# An antibody Fv against an acyl-CoA thioesterase

Our starting design was an antibody Fv that sat across a patch of strands and loops on an acyl-CoA thioesterase from an Actinomycetota bacterium. Every structure here is a model, and every gain, loss or tie is a computational estimate rather than a measurement.

Target sequence: MYVARVALRWSDMDALGHINNSEYLRYLEQARIEFLADAAAAGVRREAGLLVARHEVDYRKPMPYRREPVEIATWVDKIGTTSFTFGHEVIADEVVHARARTVIVCIDEQSRPTPVPTSLRKHLEGFTR

Starting design: VH: QVQLVQSGAEVKKPGESVKVSCKASGYFYDSFLIHWVRQAPGQGLEWMGWIKLEDGKTQYNEKFKGRVTITADKSTSTAYMELSSLRSEDTAVYYCARLMEYEAYWGQGTTVTVSS VL: DIQMTQSPSSLSASVGDRVTITCKASQNINDFLAWYQQKPGKAPKLLISSANELQSGVPSRFSGSGSGTDFTLTISSLQPEDFATYFCQQNDEYPYTFGQGTKVEIK

Predicted complex (target, then binder):
């Protein structure tokens, strides 16, 4: 499992004083960027484009603003031929505020689906649940 | 993997105190909570409270407030639960645990026997 | 505090039987309910989270259902290793509370 720390912004709150549900997608995006940056540092070559095809988010408990970063747990739920699926949990003080799945499609220069590159596939296999 | 290893069994007399330790390993983040849960012989489980290893923040079950003290030593990743003014009804197995919505990890349990 | 009431408190069953255990919460807890298995001298083992989500490594004969206040654990075909005590637990709010347990014994 991969874990990223993501800072909240005070302006992320809605009128009720909780983090707006729409802001969770930005937190998930930041965690994916960090995952992929660490993959590159571990020797995974950039051989395909990556496109988000689908988000599924279940909002478990309202999250108040906090100054400390939240923790984004990330794992690999599924590795298909041309796509893979991240699982995510947005966590503060071990309370799961959201649980998500994100489907990523590997694409070529013409934005057509292409097989998950071998180096990326091997890296992803290290984070399966 | 998360592991929780507790100190050994204790035999105490009424009026004494007991301090049980719980060493955590295999975790990745400082916002790690250690819960304490007890189980009297032949009975159900009773949540006592938690401590956050990072900063020592606690929350107690009101039933035990005033008799239980939960502390932590971050440098050794160890939590402690101390129960004072022991009575025979405090005879139980005391567990430390990590309890999240989708996962749980439990220590092996520490038997505390209070007898006169 | 949220009270969790299990039924029955004990039952006797044979290998191969279908076993059903119910758990009732004193208020709406949505799906914030876990089922645990506990064998003598051992710590509880999480079987099901969020009312119906089976934990990794738990046999598919176990299932959970329900939401709100009424929840059910089902063992579709009881096996010898399933003779144990089963607890429900709410994790909606503190203090976390547990059902009193259901002891499943061999007939």
């Amino acid at each position: 499992m991969y874990v990223a720390r993501v800072a909240l912004r005070w302006s992320d709150m809605d009128a009720l004083g909780h983090i707006n549900n729409s802001e969770y997608l930005r937190y998930l995006e930041q965690a994916r960027i960090e995952f992929l940056a660490d993959a590159a540092a571990a020797g995974v070559r950039r051989e395909a484009g990556l496109l988000v095809a689908r988000h599924e988010v279940d909002y478990r408990k309202p999250m108040p603003y906090r100054r400390e970063p939240v923790e984004i747990a990330t794992w690999v739920d599924k590795i298909g031929t041309t796509s893979f699926t991240f699982g995510h949990e947005v966590i503060a003080d071990e309370v799961v505020h959201a649980r998500a799945r994100t489907v990523i499609v590997c694409i070529d220069e013409q934005s057509r689906p292409t097989p998950v590159p071998t180096s990326l596939r091997k890296h992803l296999e290290g984070f399966t649940r | 993997q998360v592991q929780l290893v507790q100190s050994g069994a204790e035999v105490k007399k009424p009026g004494e105190s007991v301090k049980v330790s719980c060493k955590a390993s295999g975790y990745f983040y400082d916002s790690f909570l250690i819960h304490w849960v007890r189980q009297a012989p032949g009975q159900g489980l009773e949540w006592m409270g938690w401590i956050k290893l990072e900063d020592g923040k606690t929350q107690y079950n009101e039933k035990f407030k005033g008799r239980v003290t939960i502390t932590a030593d971050k440098s050794t990743s160890t939590a402690y639960m101390e129960l004072s003014s022991l009575r025979s009804e405090d005879t139980a197995v005391y567990y430390c645990a990590r309890l999240m919505e989708y996962e749980a990890y439990w220590g092996q349990g520490t038997t505390v026997t209070v007898s006169s | 505090d949220i009270q969790m009431t299990q039924s029955p408190s004990s039952l006797s069953a044979s290998v191969g039987d279908r076993v059903t255990i119910t758990c009732k919460a004193s208020q709406n807890i949505n799906d914030f309910l876990a089922w645990y298995q506990q064998k003598p001298g051992k710590a509880p083992k999480l079987l099901i989270s969020s009312a119906n989500e089976l934990q990794s490594g738990v046999p598919s004969r176990f299932s959970g259902s329900g939401s709100g206040t009424d929840f059910t654990l089902t063992i579709s075909s009881l096996q010898p290793e399933d003779f144990a005590t089963y607890f429900c637990q709410q994790n909606d709010e503190y203090p976390y509370t547990f059902g009193q347990g259901t002891k499943v014994e061999i007939k």

I'll mark antibody residues HC for heavy chain or LC for light chain, numbered sequentially along each. Residues without a prefix belong to the target.

On one side, the heavy chain met the acidic loop pair D93 and E94. HC L33 lay against both, HC K52 formed a salt bridge with D93, and HC R98 formed one with E94. HC M100 rested on I91 and E94, and HC Y29 on V3 and E71.

The other side was basic. HC E101 and LC D31 paired with R60, and LC E53 with R99. HC Y102 hydrogen-bonded to R60 and lay against V96 and R99, while LC F32 covered R60 and K61.

## 1. HC K52→T/R98→W/Y102→S

We evaluated HC K52→T/R98→W/Y102→S for binding, and the prediction was strongly unfavorable. The mutant had no reliable pose. It gave up the charges that had paired with D93 and E94, along with the ring that had reached R60, V96 and R99. Any of those losses could have mattered. The starting design remained the current lead.

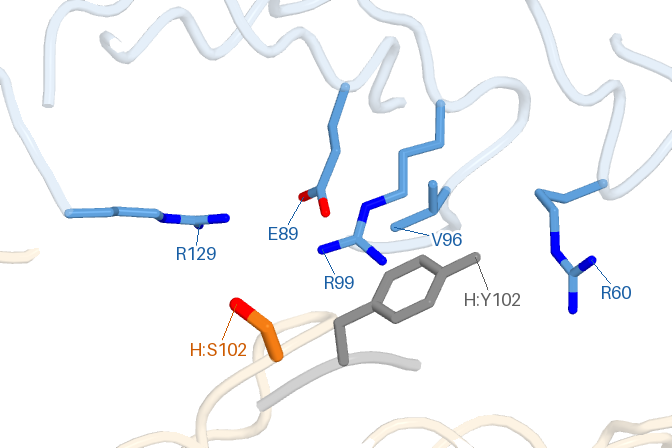
HC Y102→S near R60, V96 and R99, with the mutant laid onto the earlier pose, the old side chain gray, the new one orange and target residues blue. The close-ups each come from a single predicted structure, whose polar contacts are dashed; a bond that most other predictions lack is treated as absent in the text.

## 2. HC F28→L/Y29→V

Under HC F28→L/Y29→V, the interface was predicted to become stronger, and this mutant became the current lead. In CDR-H1, HC F28 had made no stable contact, but leucine there settled against V3. HC V29 gave up the tyrosine's contacts with V3 and E71. Meanwhile HC Y27 reached V3, and HC K57 paired with D93. The smaller side chains may have let the loop sit better, though we couldn't divide the credit.

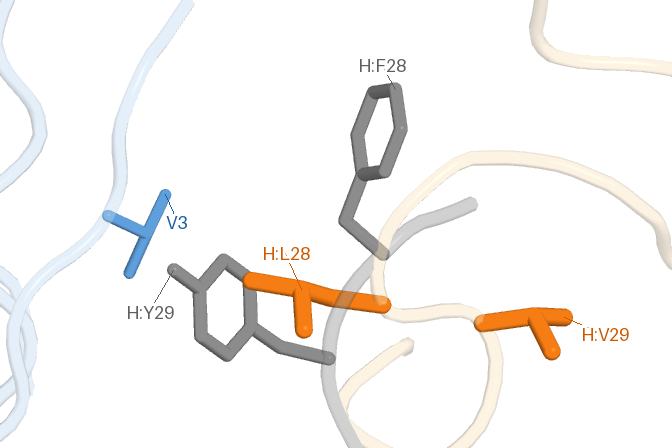
HC F28→L/Y29→V beside V3, with the old binder laid onto the new pose.

## 3. HC S31→E

For HC S31→E, the computed strength of binding shrank, so we kept the current lead. The serine had only grazed E71 and E94. Glutamate formed a salt bridge with R5, but also brought its charge close to E71. In this version of the loop, the repulsion may have outweighed the attraction.

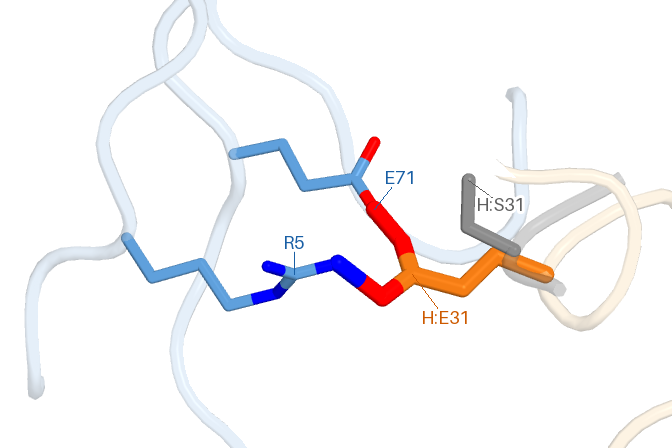
HC S31→E with R5 and E71.

## 4. HC L33→K

Versus the current lead, HC L33→K was predicted to bind better, and it took over. Lysine kept the leucine's packing on D93 and E94 and the backbone hydrogen bond to E94. It added a salt bridge to D93 and a hydrogen bond to that residue's backbone. A long hydrocarbon stem with a positive tip seemed well suited to this acidic loop.

The neighbors adjusted too. HC L28 reached M1, HC V29 met E71, and HC D30 paired with R5. HC Y27 left V3, HC K57 left D93, and HC R98 no longer packed against E94.

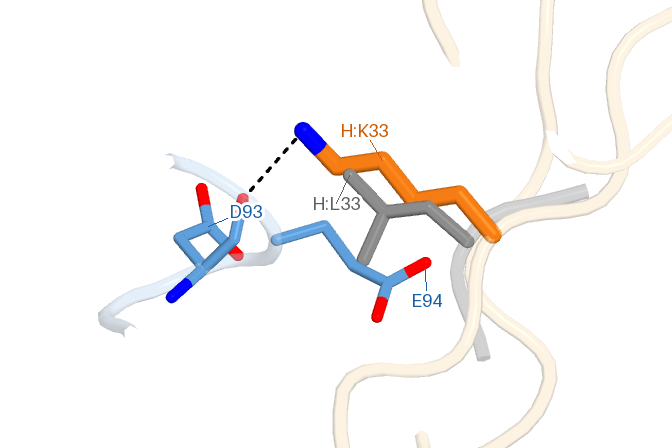
HC L33→K with D93 and E94.

## 5. HC D30→S and LC D31→Y

When we evaluated HC D30→S/LC D31→Y, the computed call was strongly unfavorable, and the current lead stood. HC D30 had paired with R5, and LC D31 with R60. Both replacements removed an acid facing an arginine, a plausible cost, but with no dependable pose we couldn't tell which mattered more.

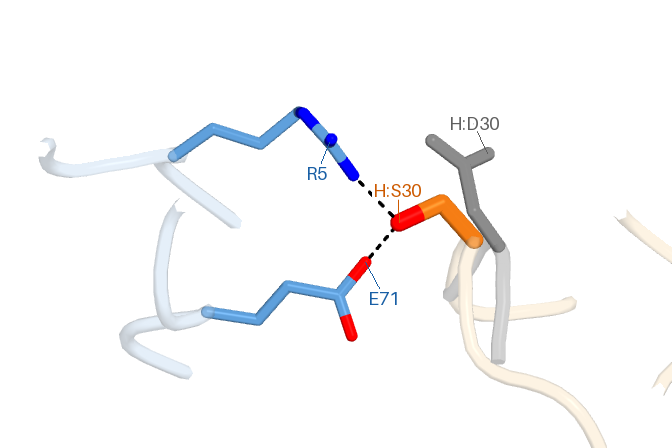
HC D30→S near R5 and E71.

## 6. HC L28→I and LC F32→Q

Under HC L28→I/LC F32→Q, the modelled interface became far weaker, and we carried neither forward. HC L28 had nestled against M1 and V3, and LC F32 against K61. Isoleucine branches nearer the backbone, while glutamine lacks a flat face to lay on a lysine's stem. Either might have spoiled the fit, but the mutant's placement was too uncertain to say.

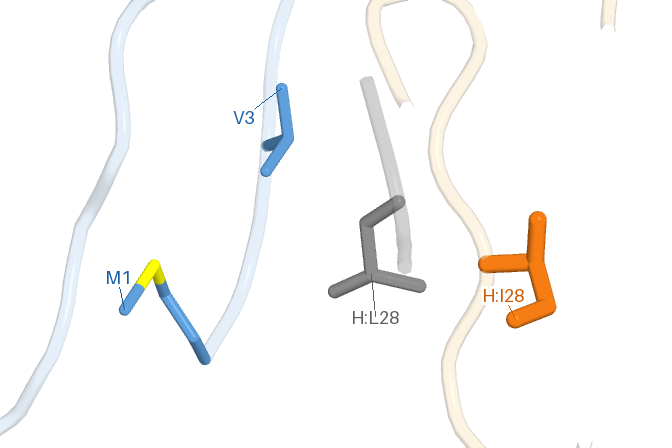
HC L28→I near M1 and V3.

## 7. HC D30→P/S31→P

For HC D30→P/S31→P, predicted binding fell sharply, leaving the current lead in place. HC P30 lost the salt bridge to R5 and the backbone hydrogen bond to E71. HC P31 still touched D93 but lost the serine's hydrogen bond to E71. Proline has no backbone NH and restricts a loop's shape, which may explain why HC L28 also came away from M1 and V3.

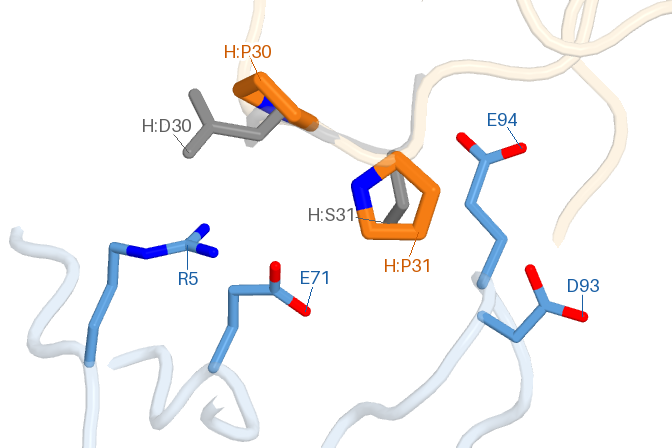
HC D30→P/S31→P with R5, E71, D93 and E94.

## 8. HC D30→K/S31→E/K33→L

Against the current lead, HC D30→K/S31→E/K33→L was expected to bind far worse, and we set it aside. HC K30 found no lasting partner, while HC E31 took over R5 at the price of sitting near E71. HC L33 kept its packing but lost the salt bridge and hydrogen bond to D93, so the mutant probably surrendered the lysine's earlier benefit. HC L28 also left M1, and HC V29 left E71.

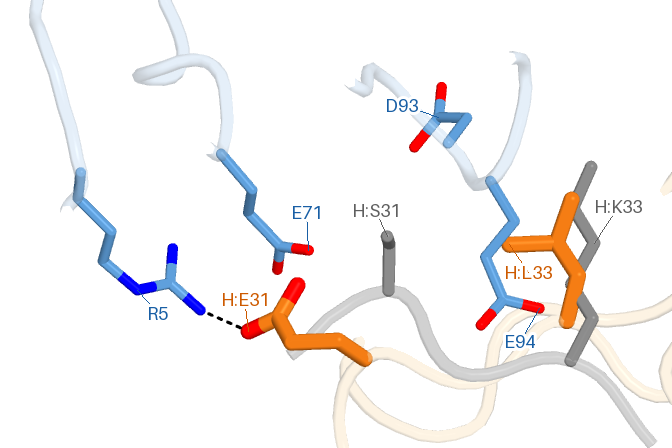
HC S31→E/K33→L with R5, E71, D93 and E94.

## 9. HC L28→R/Y102→K and LC S50→R

We assessed HC L28→R/Y102→K/LC S50→R, and the prediction was heavily unfavorable, so the current lead stayed. No trustworthy pose emerged. Arginine displaced the leucine that had lain on M1 and V3. The other replacements put positive charge at positions near R60, where repulsion would be a reasonable suspicion.

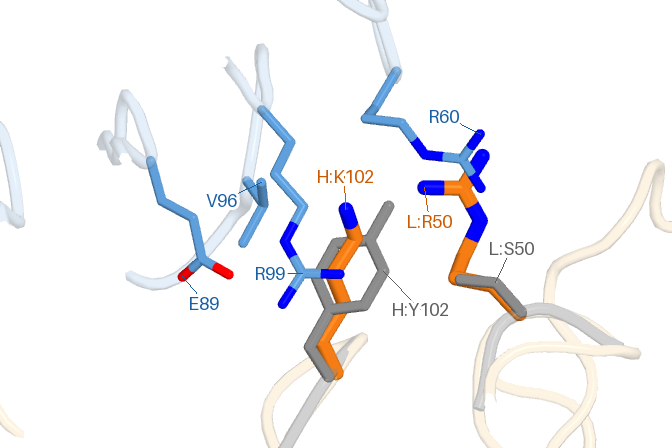
HC Y102→K/LC S50→R near R60, V96 and R99, with the mutant laid onto the earlier pose.

## 10. HC D30→K/S31→E/F32→L

Under HC D30→K/S31→E/F32→L, the predicted interface became stronger, making this the current lead. HC K30 traded the salt bridge with R5 for a like charge nearby. HC E31, in place of the serine's bond to E71, now paired with R66 and hydrogen-bonded to the backbone of D93, despite that residue's negative charge. HC L32 only brushed E94, as phenylalanine had, and HC E101 gained packing on R60.

Compare mutant 8, which shared HC K30 and HC E31. Here HC K33 was retained and HC F32 became leucine. Either difference, or both, may have steered the glutamate toward R66.

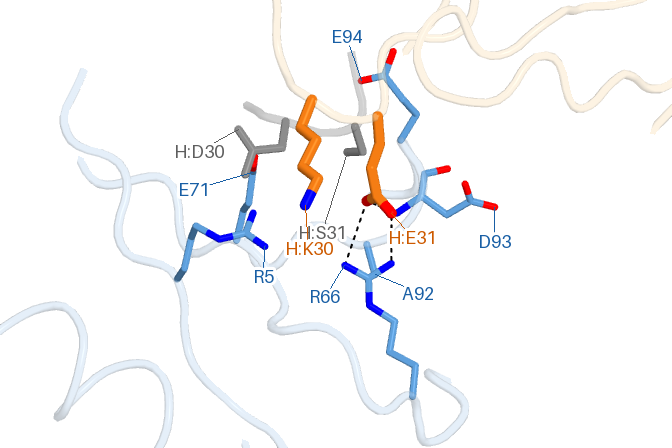
HC D30→K/S31→E with R5, R66, E71 and D93.

## 11. HC V29→G and LC D31→P/F32→E

For HC V29→G/LC D31→P/F32→E, computed binding dropped steeply, and the current lead held. HC V29 had scarcely touched E94, though glycine could have loosened its loop. The CDR-L1 replacements removed a salt bridge to R60 and the ring covering R60 and K61. The model couldn't place this mutant with confidence, so those explanations remained guesses.

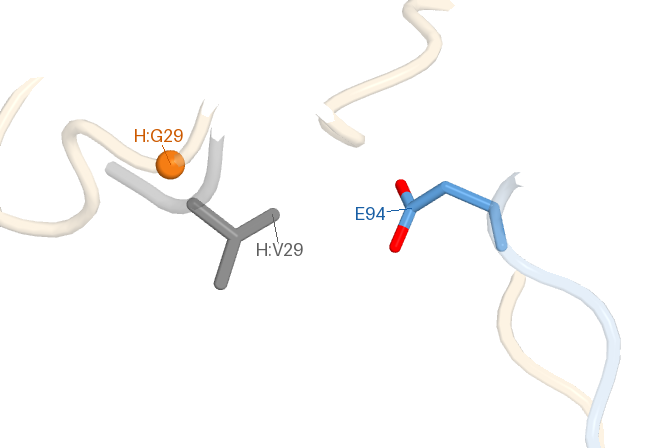
HC V29→G near E94, with the mutant laid onto the earlier pose.

## 12. HC K33→F/Y102→F and LC F32→Y

Versus the current lead, HC K33→F/Y102→F/LC F32→Y was predicted to bind much worse and was dropped. HC F33 still lay on D93 and E94 but lost the lysine's polar bonds. HC F102 lost the hydrogen bond to R60 and the packing on V96, and only skimmed E89 and R99. LC Y32 kept K61 but not R60. Both the acidic and basic sides appeared to have loosened.

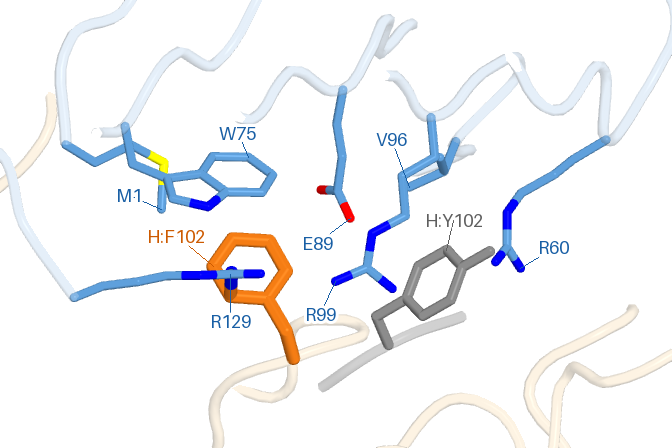
HC Y102→F with R60, E89, V96 and R99.

## 13. HC V29→I/Y102→F and LC S50→N

We evaluated HC V29→I/Y102→F/LC S50→N, and the computed call was roughly neutral, so the current lead was unchanged. HC I29 reached V3 and E71, and LC N50 grazed R60 as serine had. HC F102 lost the hydrogen bond but packed on R60, V96 and R99. That suggested the ring mattered more than the hydroxyl, although the isoleucine might have masked a cost.

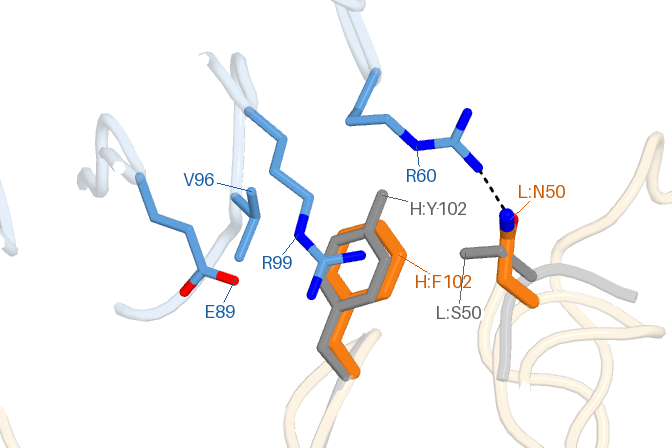
HC Y102→F/LC S50→N with R60, V96 and R99.

## 14. HC K52→R and LC S50→R

Under HC K52→R/LC S50→R, the interface was predicted to weaken greatly, and we kept neither replacement. There was no credible pose to inspect. HC R52 preserved the charge that had paired with D93, but with a bulkier tip. LC R50 again put a positive charge at a position beside R60, as in mutant 9. That made it a suspect, though neither mutant isolated it.

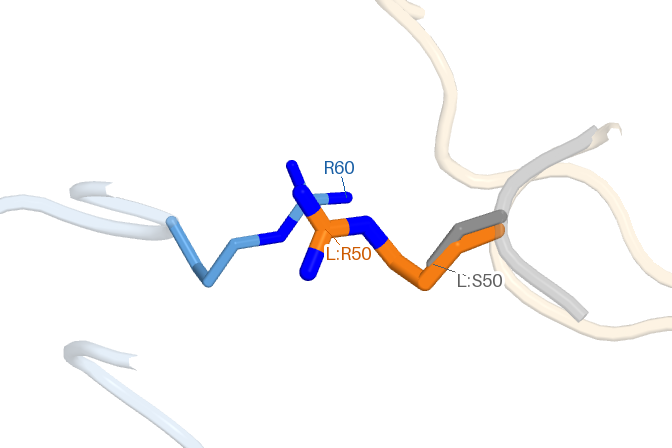
LC S50→R near R60, with the mutant laid onto the earlier pose.

## 15. HC L32→K

For HC L32→K, the modelled strength of binding shrank markedly, and the current lead remained. Where leucine had hardly met the target, lysine paired with E71 and packed on E94. But HC E31 abandoned R66 and the D93 backbone for R5. The new salt bridge apparently came at the expense of a better loop arrangement.

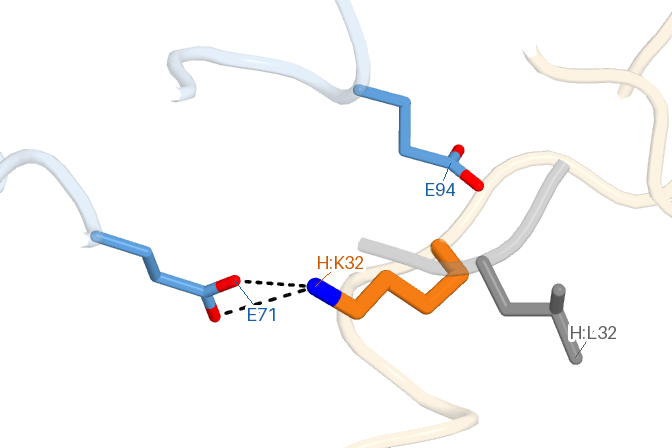
HC L32→K with E71 and E94.

## 16. HC L32→A and LC F32→Y

Compared with the current lead, HC L32→A/LC F32→Y was expected to bind far worse, so it went no further. LC Y32 kept its packing on R60 and K61 and added a hydrogen bond to the K61 backbone. HC A32, like leucine, just grazed E94. Yet HC K33 lost its packing on D93 and E94, and HC M100 left I91. Perhaps the leucine had braced its neighbors, but the tyrosine, also present in mutant 12, couldn't be cleared.

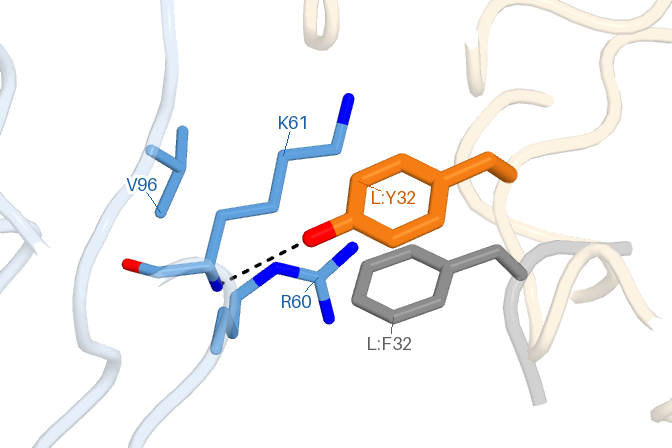
LC F32→Y with R60, K61 and V96.

## 17. HC K33→Y

We assessed HC K33→Y, and the prediction was unfavorable, so the lysine stayed. Tyrosine packed on D93 and E94, kept the backbone bond to E94 and hydrogen-bonded to D93, but it couldn't form the salt bridge. HC R98 regained packing on E94, while HC E101 lost packing on R60. Together with the leucine comparison, this pointed to the value of the positive charge.

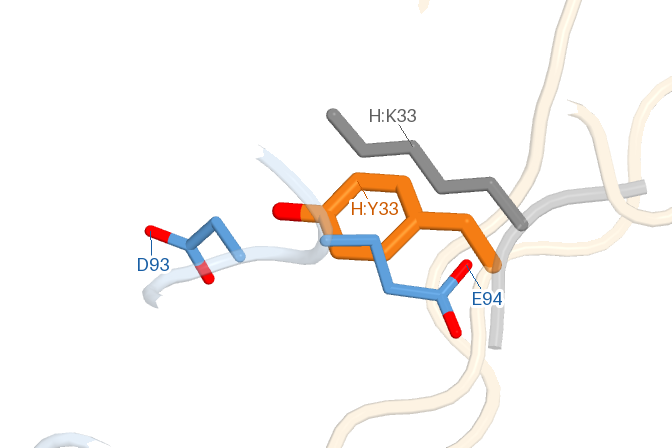
HC K33→Y with D93 and E94.

## What this target wanted

The best design overall was mutant 10, which carried HC F28→L/Y29→V/D30→K/S31→E/F32→L/L33→K, all in CDR-H1. It had a confidently modelled interface and was predicted to bind far better than the start.

Final design: VH: QVQLVQSGAEVKKPGESVKVSCKASGYLVKELKIHWVRQAPGQGLEWMGWIKLEDGKTQYNEKFKGRVTITADKSTSTAYMELSSLRSEDTAVYYCARLMEYEAYWGQGTTVTVSS VL: DIQMTQSPSSLSASVGDRVTITCKASQNINDFLAWYQQKPGKAPKLLISSANELQSGVPSRFSGSGSGTDFTLTISSLQPEDFATYFCQQNDEYPYTFGQGTKVEIK

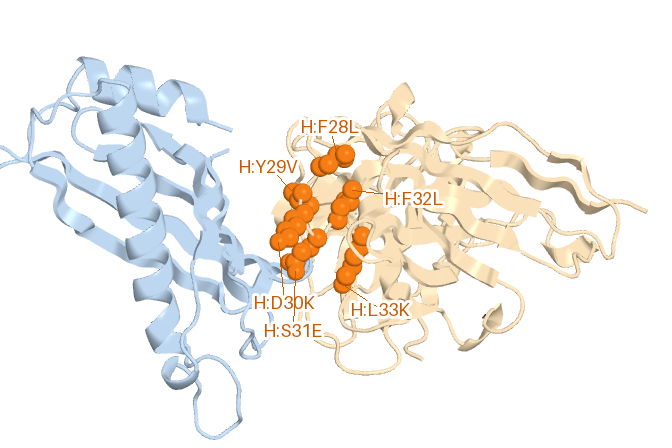
The whole final complex, with the target pale blue, the binder pale orange and side chains that differ from the start as orange spheres.

At D93 and E94, the predictions favored positive side chains. HC K33 had the clearest support, alongside HC K52 and HC R98, with HC M100 supplying nonpolar packing on I91 and E94.

At R60, K61 and R99, they favored keeping acids and aromatic rings. HC E101 and LC D31 paired with R60, LC D92 with K61, and LC E53 with R99, while LC F32 and a ring at HC 102 provided packing. This evidence was less direct, since these positions were changed only in combinations or not at all.

Within CDR-H1, the predictions favored aliphatic residues at HC 28, 29 and 32. Glutamate at HC 31 accompanied a gain when it reached R66, and a loss whenever it turned toward R5.

They argued against an uncharged residue at HC 33, lysine at HC 32 and paired prolines at HC 30 and 31. More tentatively, they argued against arginine at LC 50 and any departure from LC F32. Throughout, a new salt bridge was worth judging by what happened to the rest of the loop.